Substitutions in a minibinder against the Aspergillus allergen Asp f 15

The binder covers a surface of Asp f 15 where an alanine-rich stretch and a strand bearing phenylalanines lie beside loops rich in proline and glycine. Much of this surface offers small or nonpolar side chains and exposed backbone, with some polar and charged groups among them. All structures and binding outcomes described here come from computation, and none has been measured.

Target sequence: MKFTAVLSLLPLLLTSSLAAPVEVEIEERAAAAASTVSWDAKFDVAGSSMTTVACSDGTNGLMTKGYSTFGSLPSFPRIGGAPTIPGWNSPQCGACYSLEYNGRSIYITAIDAAPGGFNIGMTAMNTLTNGQAEALGRLKDIRFGFMRCVNADLNE

Starting binder sequence: QFNFTDEQMDKLPLKYFLAAEELHEILKANPDLSDEEYIEKYKELLKKYMSENPVLGKYWKYYYGK

The binder has 66 residues and three helices. Helix 1 runs from target Pro91 past Phe146 and Phe144 to Asp141, helix 2 meets target Pro83, Pro115 and Gly116, and helix 3 lies against the target loop from Pro86 to Pro91. Each trial is compared with the template, meaning the best design so far.

Trial 1. L12F lowers predicted affinity. Binder Leu12, in helix 1, rests against target Pro91, whereas the phenylalanine lies against Gln92 instead. The rigid ring may fit this spot less well than a branched aliphatic side chain. The starting design remains the template.

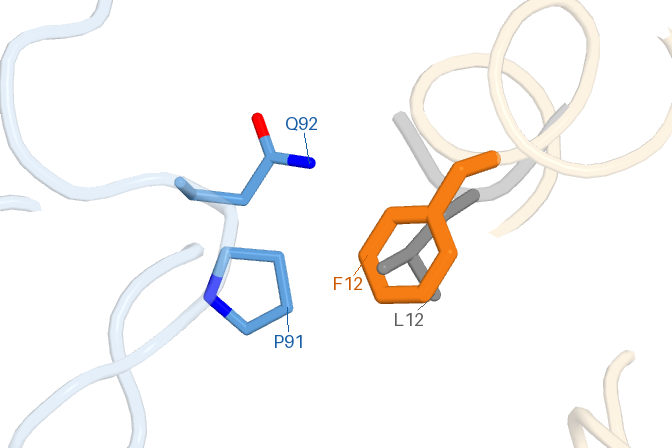
L12F beside target Pro91 and Gln92, with the old side chain in gray, the new one in orange and target residues in blue. These views use one predicted model apiece and draw its polar contacts as dashes; the text goes by what most predictions agree on, which may be fewer bonds.

Trial 2. L23M leaves predicted affinity about the same. Neither leucine nor methionine at this helix 1 position keeps a lasting contact with the target, so the exchange has little to act on. Leu23 stays.

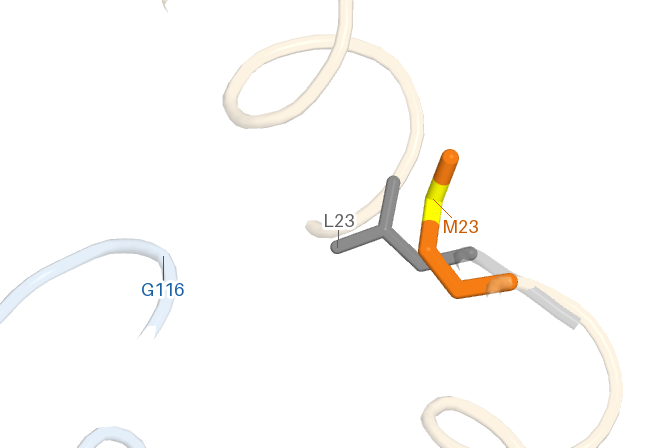
L23M, shown with target Gly116.

Trial 3. With F17M, predicted affinity increases. Binder Phe17, in helix 1, sits against target Ala30, Ala31, Ala33, Phe144 and Phe146. Methionine gives up Ala30, picks up Ala32 and keeps the rest. It is still hydrophobic but more flexible, which may let it settle better between the small alanines and the aromatic rings. Met17 enters the template.

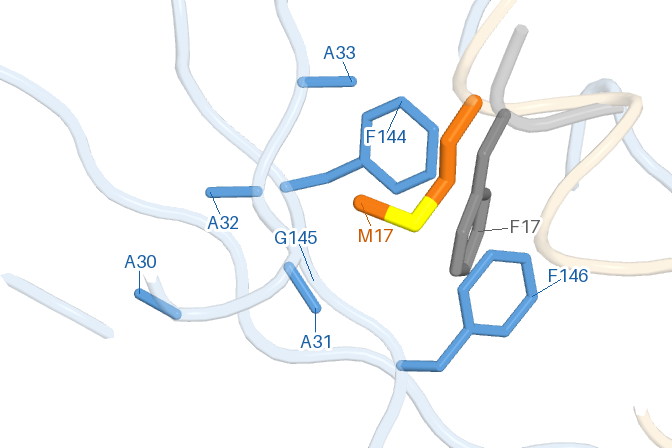
F17M among target Ala30 to Ala33 and Phe144 to Phe146.

Trial 4. P13R brings a large predicted gain. Binder Pro13, in helix 1, touches target Phe146. Arginine keeps that contact and adds a hydrogen bond to target Gln92. Binder Met9 also gains contact with Gln92, while binder Tyr16 loses target Pro83. Arginine's long chain can lie against a ring while its tip reaches a polar partner, and replacing proline restores a backbone NH that may steady the helix. Either effect could contribute, and Arg13 is carried forward.

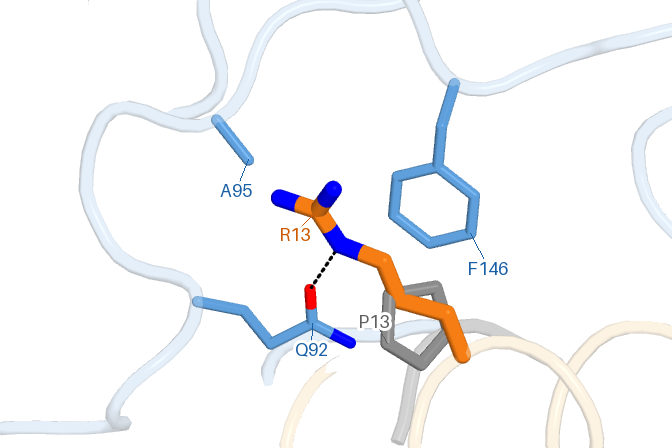
P13R with target Gln92, Ala95 and Phe146.

Trial 5. Y63R gives a large predicted loss. Binder Tyr63, in helix 3, lies on target Pro86 and Gly87 and hydrogen bonds to the backbone of Trp88 and Ser90. The arginine variant cannot be placed on the target with confidence, so its contacts are unknown. A flexible, charged chain is plausibly a poor replacement for a flat ring with a well-placed hydroxyl. The template keeps Tyr63.

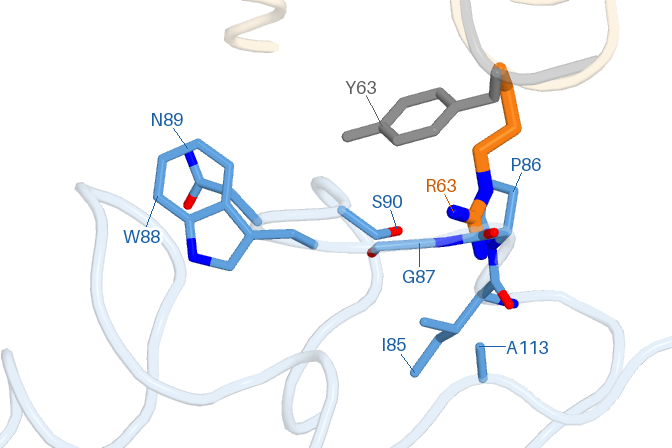
Y63R, with the variant laid onto the earlier design's pose, beside target Ile85 to Ser90 and Ala113.

Trial 6. L23M, now on the template carrying Arg13 and Met17, again makes no appreciable difference to predicted affinity. As before, neither side chain engages the target consistently, and the leucine is retained.

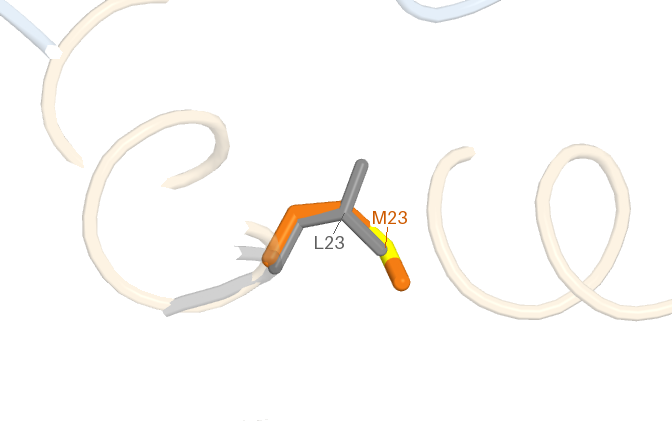
L23M, with no target residue close enough to be drawn.

Trial 7. E21A comes out about level in the prediction. Binder Glu21, in helix 1, touches target Ala33, hydrogen bonds to the backbone of Ala34 and forms a salt bridge with Arg143. Alanine loses these and touches Ala32. Nearby, binder Leu18 gains target Arg29 and Ala30, binder Ala20 gains Ala33, and Met17 loses Ala31 and Ala32. The new packing may compensate, or the polar bonds may be worth little once the cost of shedding water is paid. Glu21 stays.

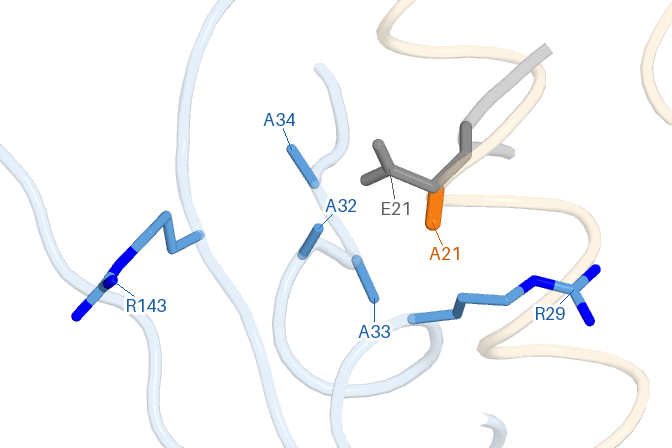
E21A with target Arg29, Ala32, Ala33, Ala34 and Arg143.

Trial 8. After P31D and Y42P together, predicted affinity is much lower. Binder position 31, in a loop, only grazes target Lys140 as either residue. Binder Tyr42, in helix 2, lies against target Pro83 and Gly116 and hydrogen bonds to the Pro83 backbone, whereas proline touches Pro115 and Gly116 and makes no such bond. The binder shifts: its Met9, Leu12 and Arg13 lose target Gln92, while its Tyr16 gains Pro86 and Gln92 and its Ala20 gains Pro83. Proline within a helix is the likelier cause, though the pair is not separated. Neither substitution is kept.

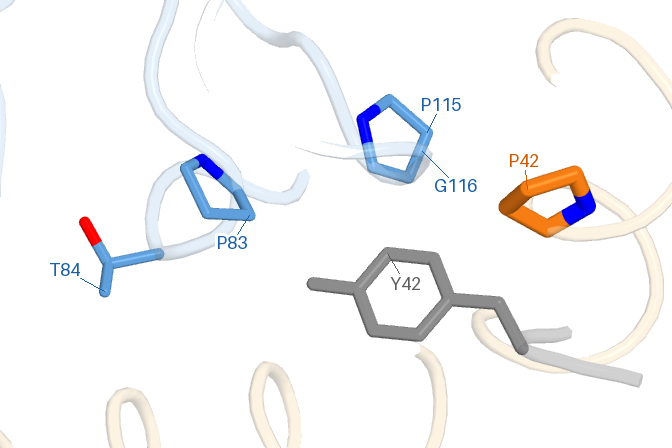
Y42P with target Pro83, Thr84, Pro115 and Gly116.

Trial 9. A20G has no clear effect on predicted affinity. Binder Ala20, in helix 1, only brushes target Ala33, Ala34 and Phe144, and glycine brushes Ala34 alone. The methyl group seems to contribute little, and the template is unchanged.

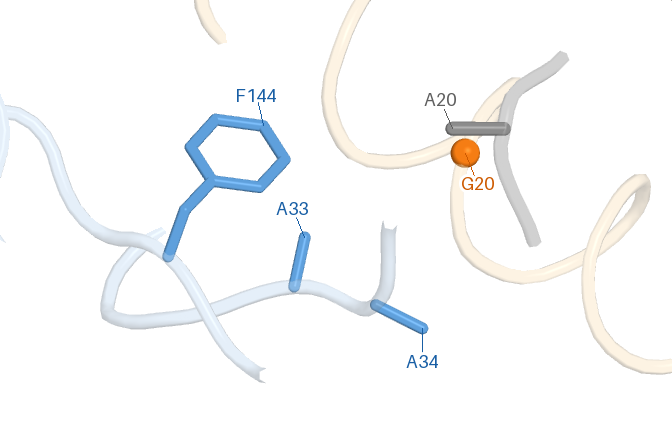
A20G facing target Ala33, Ala34 and Phe144.

Trial 10. With F2W, predicted affinity holds roughly steady. Binder Phe2, in the N-terminal loop, makes glancing contact with target Asn60 and Pro91. Tryptophan rests on Pro91, and its backbone hydrogen bonds to Asn60. These added contacts bring no evident benefit, perhaps because a chain end pays to become ordered. Phe2 remains.

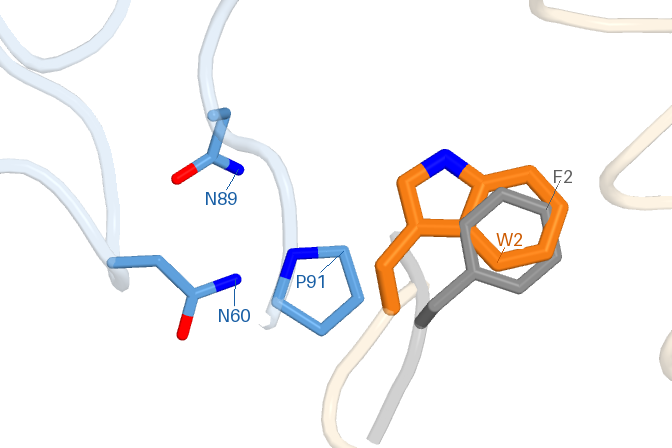
F2W near target Asn60, Asn89 and Pro91.

Trial 11. L12Q with Y63W falls far behind in the prediction. Binder Leu12, which in this template lies against target Gln92, becomes a glutamine that hydrogen bonds to it. Binder Trp63 covers target Pro86, Gly87 and Trp88 but lacks the tyrosine's bonds to the loop backbone. Binder Met9 and Arg13 lose their interactions with Gln92, while binder Tyr16 gains a hydrogen bond to the target Thr84 backbone and Tyr59 gains one to Ser90. The loss may come from the missing hydroxyl, from a polar residue replacing leucine, or from both. The template stands.

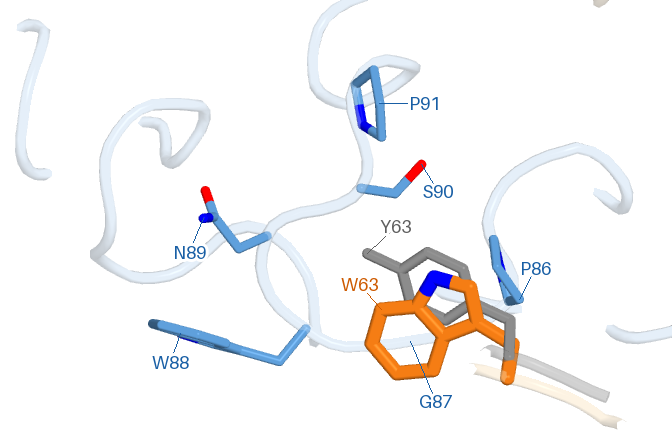
Y63W against the target loop from Pro86 to Pro91.

Trial 12. A20L with L56F yields a predicted gain. Where binder Ala20 scarcely reaches the target, leucine fits against target Pro83, Gly116 and Phe144. Binder position 56, in helix 3, has no persistent target contact as either residue. Binder Tyr42 gains target Pro115, and Arg13 loses its hydrogen bond to Gln92, so that bond appears dispensable here. Filling a nonpolar gap with Leu20 is an attractive explanation, but Phe56 could act through the binder's own fold, and neither is tried alone. Both join the template.

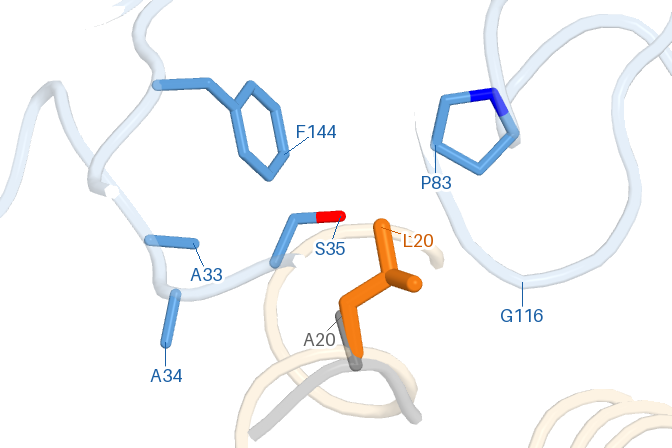
A20L among target Ala33, Ala34, Ser35, Pro83, Gly116 and Phe144.

Trial 13. E21Q leaves predicted affinity essentially unchanged. Glutamine keeps binder Glu21's hydrogen bond to the target Ala34 backbone but loses the salt bridge with Arg143 and the packing on Ala33 and Ala34. Together with E21A, this suggests that the charge pair adds little. The template retains glutamate.

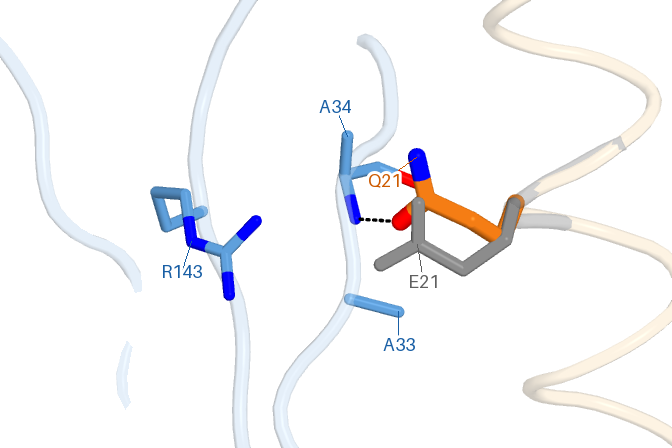
E21Q, with the old binder laid onto the new pose, beside target Ala33, Ala34 and Arg143.

Trial 14. For Y64I, predicted affinity is about equal to the template's. Tyrosine and isoleucine at this helix 3 position both touch target Pro86, although binder Leu12 loses target Gln92 in the variant. Nonpolar contact seems sufficient here, with no need for a ring or hydroxyl. Tyr64 stays.

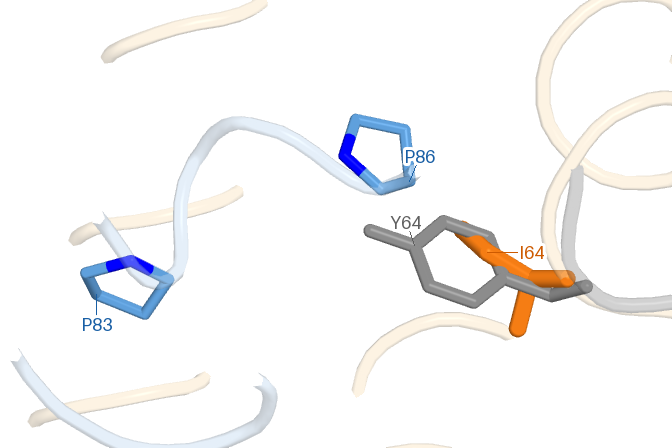
Y64I near target Pro83 and Pro86.

Trial 15. L18A is about neutral in the prediction. Binder Leu18, in helix 1, has no stable contact with the target in this template, nor does alanine, so shortening the side chain removes little from the interface. The substitution is not adopted.

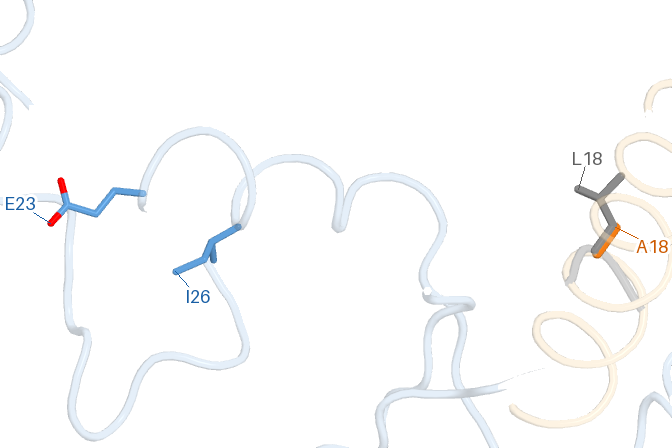
L18A, shown with target Glu23 and Ile26.

Trial 16. With Y16L and Y63F, predicted affinity decreases. Binder Tyr16, in helix 1, lies against target Pro83 and Thr84, whereas leucine touches Thr84 and Gln92. Binder Phe63 keeps target Pro86 and Gly87 and adds contact with Ser90 and Pro91, but without a hydroxyl it makes no bonds to the Trp88 and Ser90 backbone. Binder Arg13 regains its hydrogen bond to target Gln92, while Met9 and Leu12 lose that residue and Met17 loses Ala31. The result fits a role for the Tyr63 hydroxyl, although Y16L may also be responsible. Neither is carried forward.

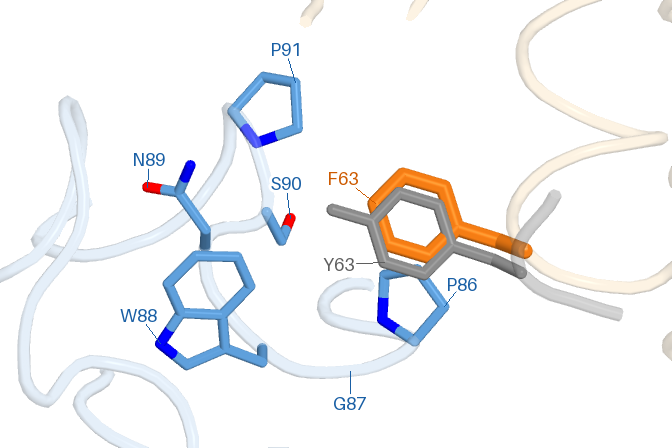
Y63F against the target loop from Pro86 to Pro91.

The best design is the template from trial 12, carrying P13R, F17M, A20L and L56F. Its predicted affinity is far higher than that of the starting design, and its interface is modelled with confidence.

Final binder sequence: QFNFTDEQMDKLRLKYMLALEELHEILKANPDLSDEEYIEKYKELLKKYMSENPVFGKYWKYYYGK

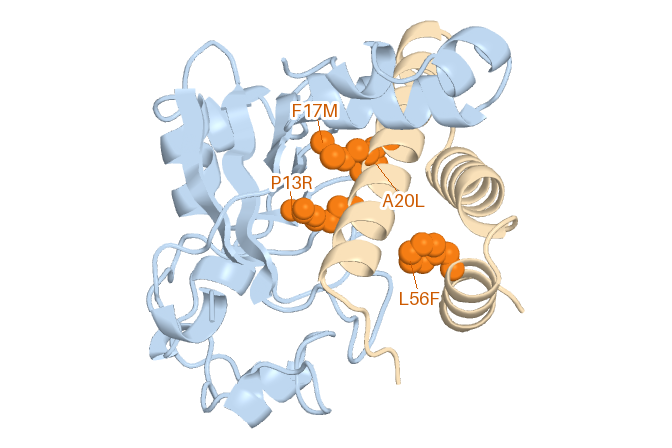
The whole final complex, with the target in pale blue, the binder in pale orange and side chains that differ from the start as orange spheres.

For this target, the predictions favor a largely nonpolar face on binder helix 1. They prefer flexible methionine to phenylalanine at position 17, between the target's alanines and Phe144 and Phe146. Arginine is strongly preferred to proline at 13, beside target Phe146, although its bond to Gln92 does not persist. Leucine is preferred to phenylalanine at 12. Leucine at 20, reaching target Pro83, Gly116 and Phe144, is favored in combination with binder Phe56.

Against the target's loops, the predictions favor keeping binder Tyr63 and probably Tyr42, each of which combines ring packing with hydrogen bonding to target backbone. Every variant that replaces either comes out behind, though only Y63R does so as a lone substitution, and the case for binder Tyr16 likewise rests on a pair. Binder Phe4, Met9, His24, Leu27, Tyr38, Ile39 and Tyr59 also line the interface but are untested. Positions 2, 18, 21, 23 and 64 tolerate the changes tried, including loss of the salt bridge to target Arg143. The predictions argue against proline at 13 and probably 42, against giving up the tyrosine at 63, and against assuming that an added hydrogen bond makes a better design.